Supplementary note: sequence changes in a nanobody modelled against a GFA family protein

Target, a GFA family protein from Gammaproteobacteria (possibly one domain of it): MKQQAKCLCGKVSITVSGKPELSIVCNCTNCQRRTGSPFAAILYFPDNQVVAQSGETKSYQFRVESGNTNTTFFCPDCGSTVFFRVDLFQGQTGIAAGCFNDPDIPMPAASAWTKSKYRWVQFPEDLLLLEKQVPSHTSV
Starting nanobody, numbered sequentially along the chain: DVQLQASGGGSVQAGGSLRLSCVASQNLENIIQWGWYRQVPGSQRERVALISRTQTLYAGSVEGRFTISRDNAKNSIYLQMNNLKPEDSAVYYCRALSDGIYWGQGTQVTVSS

The structures and binding effects in this note are all inferred by computation; none has been observed in an experiment.

The mutant Ile32Thr/Thr54Ser/Leu57Met is predicted to bind far more weakly than the parent, here the starting design. In the parent, Ile32 in CDR1 lies against target Ile24, Ala110 and Leu130. In CDR2, the Thr54 side chain hydrogen-bonds to the backbone of target Met107 and Pro108, and Leu57 rests on target Lys19 and Glu21. The model no longer places the mutant reliably on the target, so no new contacts can be read. One plausible factor is Thr32, which is smaller and more polar than isoleucine in a nonpolar setting. The parent is unchanged.

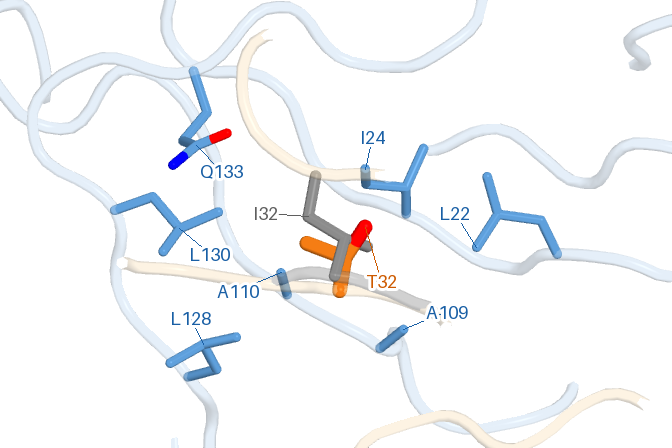
Ile32Thr laid onto the parent's pose, with the old side chain in gray, the new one in orange and target residues, including Ile24, Ala110 and Leu130, in blue. Only one of the repeated predictions is pictured each time, with dashes for its possible hydrogen bonds; the text counts only contacts that most of the models share.

For the mutant Ile32Leu/Leu57Phe/Arg95Tyr, the modelled interaction gets weaker, by a plain rather than a large margin. Leu32 keeps its contacts with target Ile24 and Ala110, loses Leu130, and gains Leu22, Ala109 and Val134. Phe57 stays against target Glu21 but exchanges Lys19 for Pro46. Position 95, in CDR3, has no steady target contact with either residue. Leu32 touches more of the target than Ile32 did, so the contacts do not account for the loss. The starting design remains the parent.

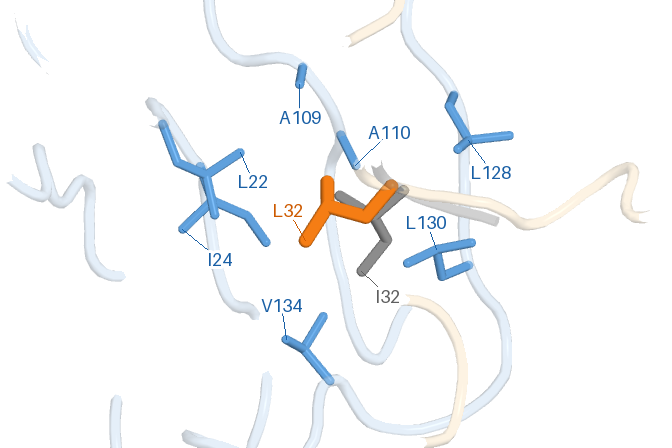
Ile32Leu in CDR1, shown with target residues including Leu22, Ile24, Ala110 and Val134.

The predicted effect of Asn30Glu/Arg95Gly/Asp99Asn is strongly negative. In the parent, Asn30 in CDR1 only grazes target Leu130 and Gln133, Arg95 has no lasting contact, and the backbone of Asp99 in CDR3 hydrogen-bonds to target Gln133. The mutant's placement cannot be trusted, so the fate of these contacts is unknown. Glu30 brings a negative charge close to nonpolar Leu130, which may be unfavorable, but the three mutations cannot be separated. None is kept.

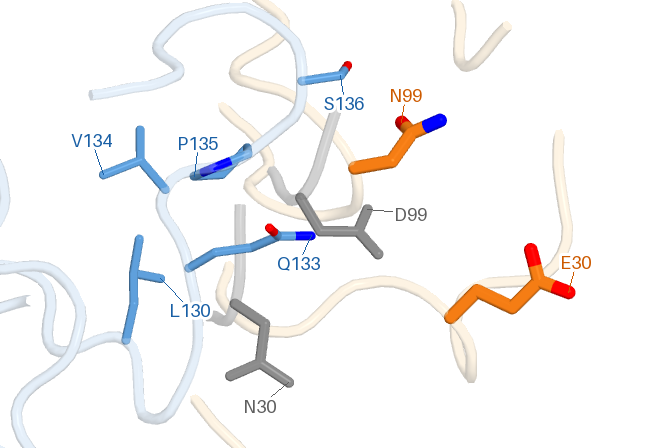
Asp99Asn and Asn30Glu, shown with target residues including Leu130, Gln133 and Ser136.

The mutant Ile32Val/Thr54Pro/Arg95His is also predicted to bind much more weakly. Ile32 still sits against target Ile24, Ala110 and Leu130 in the parent, and Thr54 still contacts Met107 as well as hydrogen-bonding to the backbone of Met107 and Pro108. The model finds no dependable arrangement for the mutant. Val32 stays nonpolar but is smaller than isoleucine, so it may fill the space less well; how much each mutation contributes is unclear. The parent stands.

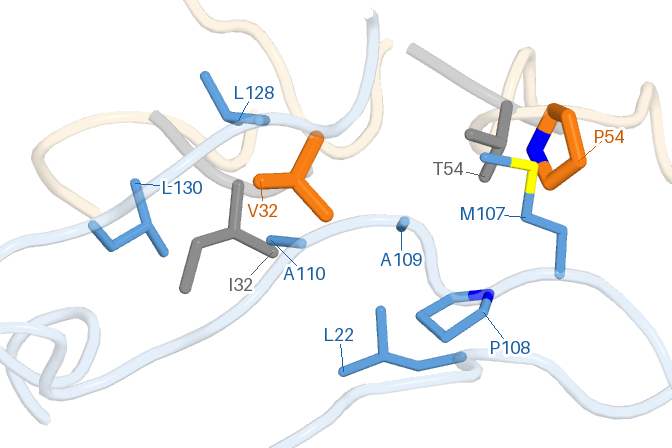
Ile32Val and Thr54Pro, shown with target residues including Ile24, Met107, Pro108 and Leu130.

With Ile31Leu/Ser52Asn/Leu57Val, the modelled interaction becomes far weaker. Ile31 in CDR1 has only a marginal contact with target Leu128 in the parent, and Ser52 in CDR2 a marginal one with Ala109; Leu57 is the more firmly engaged residue, against Lys19 and Glu21. The mutant has no trustworthy pose. Valine is shorter than leucine and may reach these two target residues less well, though this is only one candidate cause. The starting design is still the parent.

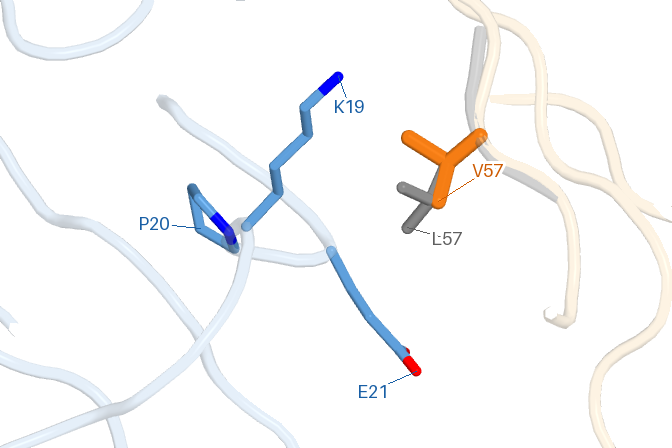
Leu57Val laid onto the parent's pose, shown with target Lys19, Pro20 and Glu21.

Asn30Asp/Asp99Glu/Ile101Asp has a large negative predicted effect. The main nonpolar contact at stake is that of Ile101, in CDR3, with target Leu88 and Phe89. Asp99 uses its backbone to hydrogen-bond to target Gln133, and Asn30 lies at the edge of the site. The model loses a reliable placement. Replacing Ile101 with a charged aspartate beside Leu88 and Phe89 is a likely contributor, since burying charge against nonpolar side chains is costly. The parent is retained.

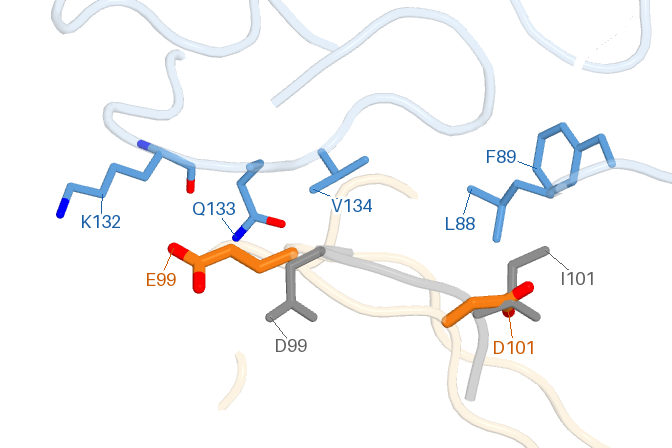
Ile101Asp and Asp99Glu laid onto the parent's pose, shown with target residues including Leu88, Phe89 and Gln133.

The mutant Ser52Asp/Thr54Val/Ser98Leu is predicted to bind more tightly than the parent. Asp52 makes a firmer contact with target Ala109 than Ser52 did. Val54 gives up threonine's side-chain hydrogen bond to the backbone of Met107 and Pro108, but now rests against Met107, Pro108 and Ala109. In CDR3, Leu98 settles against target Gln133, where Ser98 had only a slight contact, and the unchanged Asn30 now lies against Leu130. Added nonpolar contact from Val54 and Leu98 may help, but the gain belongs to the three mutations together. All three are carried forward in the new parent.

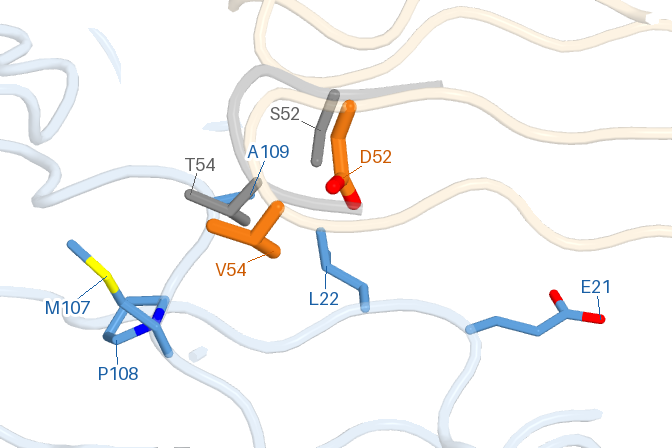
Thr54Val and Ser52Asp in CDR2, shown with target residues including Met107, Pro108 and Ala109.

Set against this new parent, Ile32Asp/Gln33His/Leu98Tyr is predicted to bind far more weakly. Ile32 now also touches target Pro135, in addition to Ile24, Ala110 and Leu130, while the side chain of Gln33 in CDR1 hydrogen-bonds to the backbone of Glu21. Leu98 lies on Gln133. No credible pose emerges for the mutant. Asp32 would put a negative charge among nonpolar target residues, a probable source of at least part of the loss. The mutations are dropped.

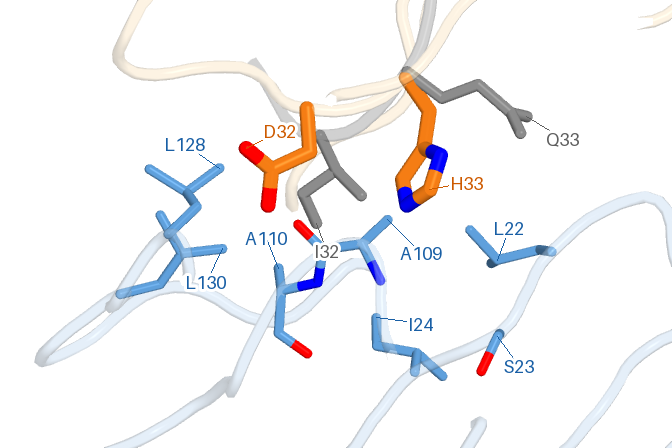
Ile32Asp and Gln33His laid onto the parent's pose, shown with target residues including Ile24, Ala110 and Leu130.

The mutant Asp52Phe/Arg95Asp/Gly100Arg sees its modelled interaction weaken greatly. In the parent, Asp52 contacts target Ala109, Arg95 just reaches Phe89, and Gly100 in CDR3 makes a faint contact with Val134 and Pro135. The model cannot settle how the mutant sits. Phe52 and Arg100 are both much larger than the residues they replace, so crowding is possible, but the contacts do not show which mutation matters. The parent is kept.

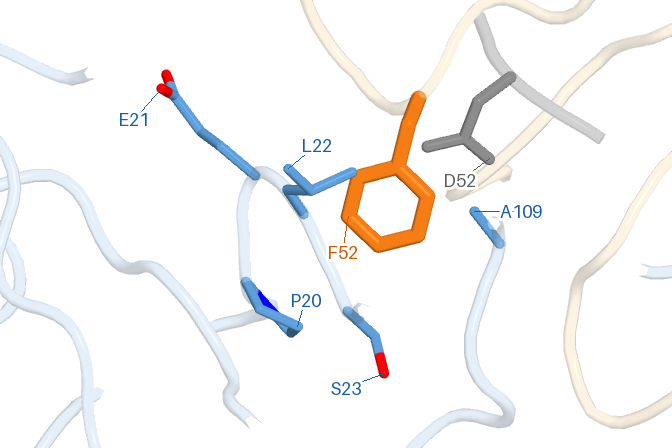
Asp52Phe in CDR2, shown with target residues including Pro20, Glu21 and Ala109.

A strongly negative effect is predicted for Asn30His/Gln55Asp/Arg95Val. Asn30 now contacts target Leu130 and hydrogen-bonds to Gln133 through its side chain. Gln55, in CDR2, hydrogen-bonds through its side chain to the backbone of target Pro20. Neither interaction can be followed in the mutant, which lacks a dependable pose. Asp55 is shorter than glutamine and charged, so it may be a poor substitute in that hydrogen bond. The parent does not change.

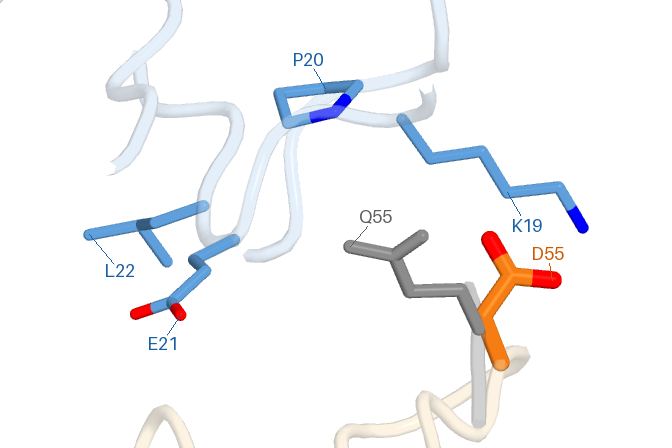
Gln55Asp laid onto the parent's pose, shown with target Lys19, Pro20, Glu21 and Leu22.

Gln33His/Val54Tyr/Gly100Arg is predicted to bind far more weakly. The parent's Val54 nestles against target Met107, Pro108 and Ala109, and Gln33 holds its side-chain hydrogen bond to the backbone of Glu21. Once more the mutant's placement is unreliable. Tyr54 is much bulkier than valine and may not fit the same space, though His33 and Arg100 could be equally to blame. Val54 stays in the parent.

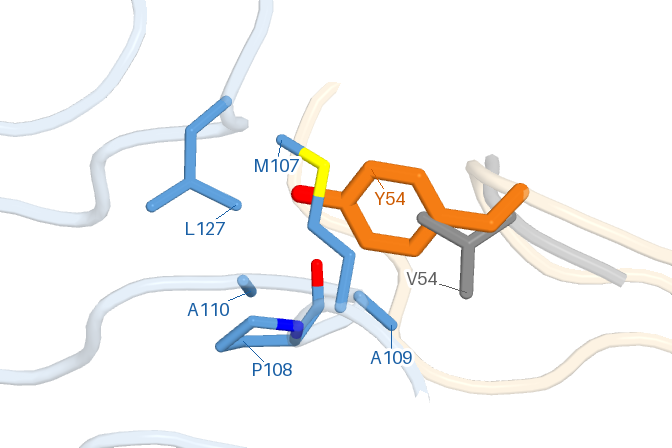
Val54Tyr laid onto the parent's pose, shown with target residues including Met107, Pro108 and Ala109.

For Leu57Ile/Leu97His/Gly100Arg, the predicted effect is again negative and large. Leu57 contacts target Lys19 and Glu21 in the parent, and Leu97 in CDR3 lies against the aromatic ring of Phe89. The model gives no firm position for the mutant. His97 is more polar than leucine and may suit the nonpolar face of Phe89 less well; the shares of Ile57 and Arg100 remain unknown. The parent carries on as before.

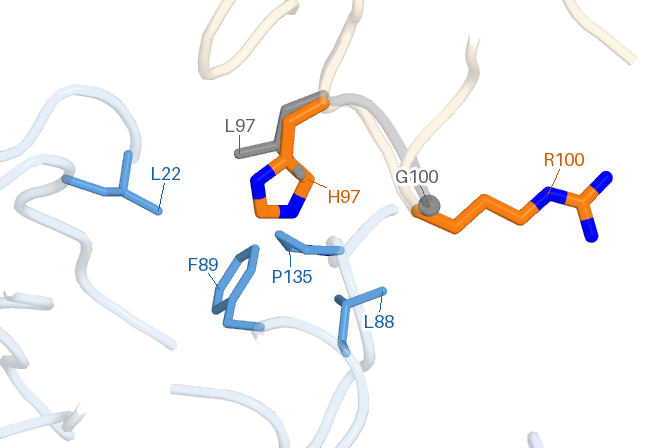
Leu97His and Gly100Arg laid onto the parent's pose, shown with target Leu22, Leu88, Phe89 and Pro135.

The mutant Asp52Asn/Leu57Phe/Leu97Val is predicted to bind much more weakly, and here the model does offer a pose, a shifted one. Asn52 keeps the contact with target Ala109. Phe57 loses steady contact, and Val97 only skims Leu22 and Phe89. Elsewhere, Gln55 loses its hydrogen bond to the backbone of Pro20, Val54 leaves Ala109 and Ile101 leaves Leu88. New contacts from Ile32 to Ala109, Gln33 to Leu22 and Tyr37 to Glu21 do not make up for this. Valine's smaller size may weaken the hold at position 97. The parent is unaltered.

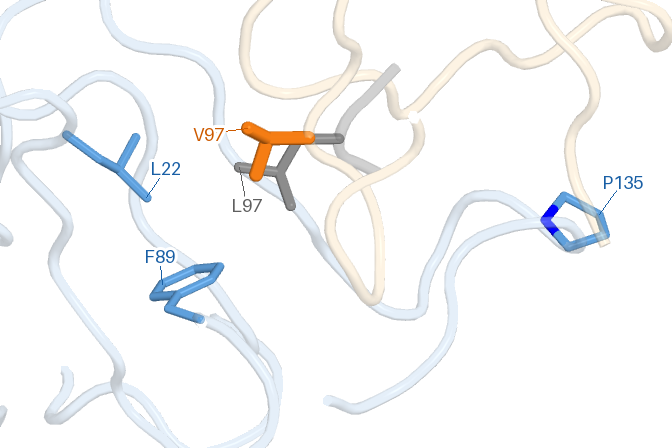
Leu97Val in CDR3, shown with target Leu22, Phe89 and Pro135.

Ile31Val/Gln55Glu/Leu97Phe greatly weakens the modelled interaction. Ile31 has only a light contact with target Leu128, whereas Gln55 hydrogen-bonds to the backbone of Pro20 and Leu97 lies on Phe89. The mutant cannot be placed with confidence. Glu55 is close to glutamine in size but charged, which may disfavor it there; Phe97 stays nonpolar but is larger than leucine. The three remain entangled, and none is adopted.

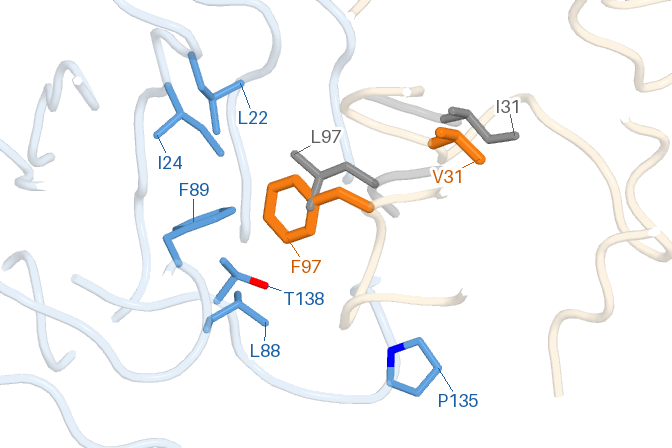
Leu97Phe and Ile31Val, shown with target residues including Ile24, Leu88, Phe89 and Pro135.

The mutant Asp52Asn/Arg53Asp/Gln55Ala is predicted to bind far more weakly than the parent. All three positions are in CDR2: Asp52 touches target Ala109, Arg53 lies along Leu128, and Gln55 hydrogen-bonds to the backbone of Pro20. The model yields no reliable pose. Alanine has no side-chain group able to make the Gln55 hydrogen bond, a reasonable partial explanation, while Arg53Asp also reverses a charge. The parent is preserved.

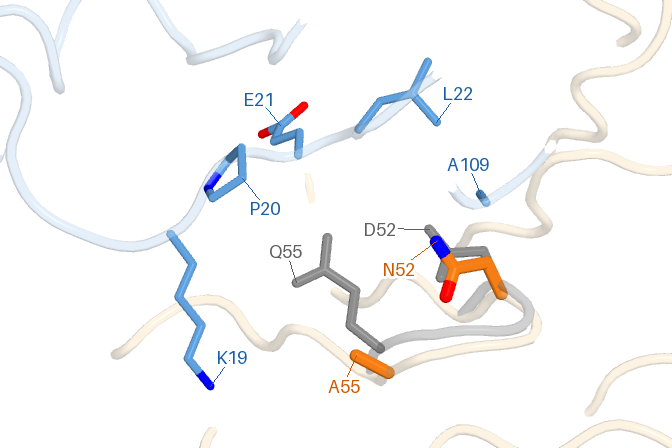
Gln55Ala and Asp52Asn laid onto the parent's pose, shown with target residues including Pro20, Glu21 and Ala109.

Leu28Met/Glu29Asp/Gly100Asp has a positive predicted effect: the modelled interaction gets stronger. In CDR1, position 28 has no steady target contact before or after, and position 29 keeps its slight one with Leu128. In CDR3, the faint contact of Gly100 with target Val134 and Pro135 gives way to an equally faint one of Asp100 with Leu88 and Ser136. These changes are too small to explain the gain. Met28, Asp29 and Asp100 join Asp52, Val54 and Leu98 in the new parent.

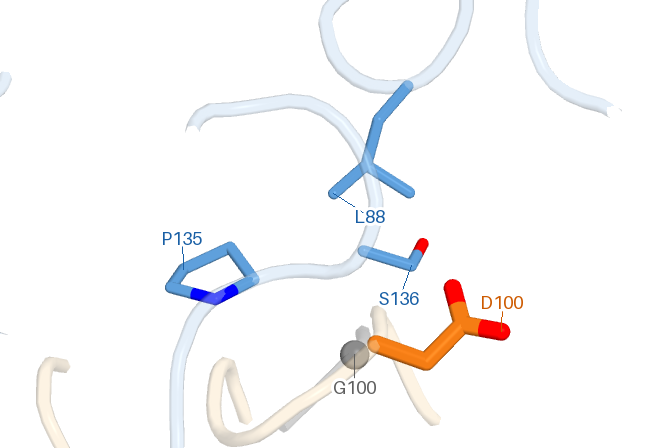
Gly100Asp in CDR3, shown with target Leu88, Pro135 and Ser136.

Measured against that parent, Ile32Arg/Leu57Ile/Asp99Asn is predicted to bind far more weakly. Ile32 lies among target Ile24, Ala110, Leu130 and Pro135, Leu57 contacts Lys19 and Glu21, and Asp99 now shares a backbone-to-backbone hydrogen bond with Ser136. The mutant has no pose worth reading. Arg32 would bring a positive charge into a nonpolar environment, a likely part of the problem. The parent is left as it is.

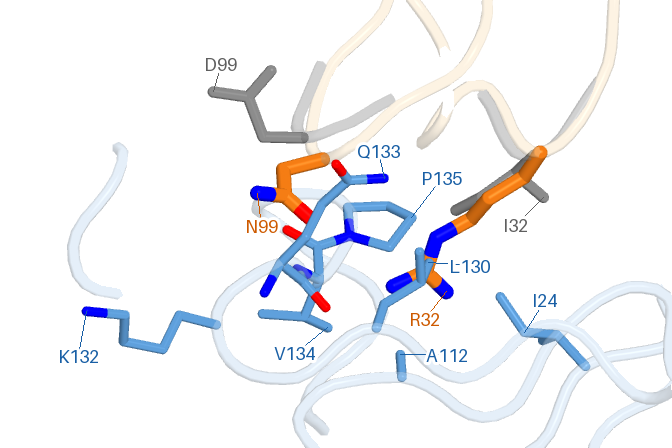
Ile32Arg and Asp99Asn laid onto the parent's pose, shown with target residues including Ile24, Leu130, Gln133 and Pro135.

The best design overall is therefore the starting nanobody with Leu28Met/Glu29Asp/Ser52Asp/Thr54Val/Ser98Leu/Gly100Asp. It is predicted to bind far more tightly than the start, in a pose modelled with moderate confidence.

Final nanobody: DVQLQASGGGSVQAGGSLRLSCVASQNMDNIIQWGWYRQVPGSQRERVALIDRVQTLYAGSVEGRFTISRDNAKNSIYLQMNNLKPEDSAVYYCRALLDDIYWGQGTQVTVSS

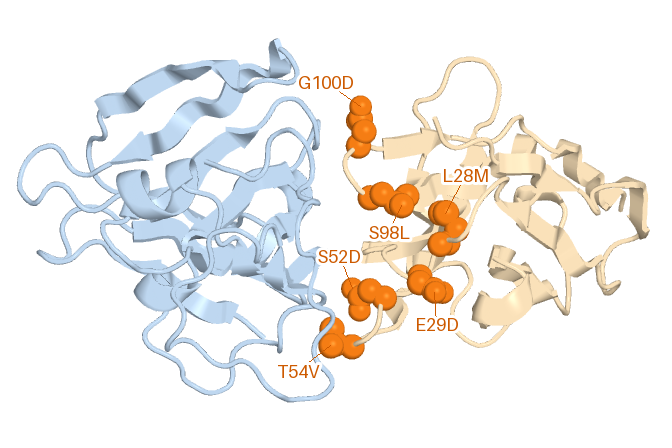
The whole final complex, with the target in pale blue, the binder in pale orange and the side chains that differ from the start as orange spheres.

The predictions favor a binder that meets this target with nonpolar side chains at several points. Position 32 faces Ile24, Ala110, Leu130 and Pro135 and favors isoleucine: leucine appears in the mildest loss, while threonine, valine, aspartate and arginine all appear in large ones. Charge is the clearest thing to avoid there. Leucine is favored at 97, against Phe89, and at 57, against Lys19 and Glu21; every replacement tried at either position belongs to a weaker mutant. Ile101 is best left nonpolar beside Leu88 and Phe89. Valine at 54 suits Met107, Pro108 and Ala109, and its success suggests that threonine's hydrogen bond is dispensable.

Polar contacts matter at the edge formed by Pro20 and Glu21. Gln55 and Gln33 are worth keeping for their side-chain hydrogen bonds to the target's backbone; aspartate, glutamate and alanine at 55, and histidine at 33, occur only in much weaker mutants. Arg47, which forms a salt bridge with Glu21, and Leu50, which also contacts Glu21, are never varied, so keeping them is a precaution.

Other lessons are less certain because mutations came in groups. Asp52, Leu98 and Asp100 belong to improved combinations, while arginine at 100 recurs in much weaker ones. Asn30, Arg53 and Asp99 are safer unchanged, as is Arg95, although its contacts offer no clear reason. Testing these mutations singly would show which of them matter.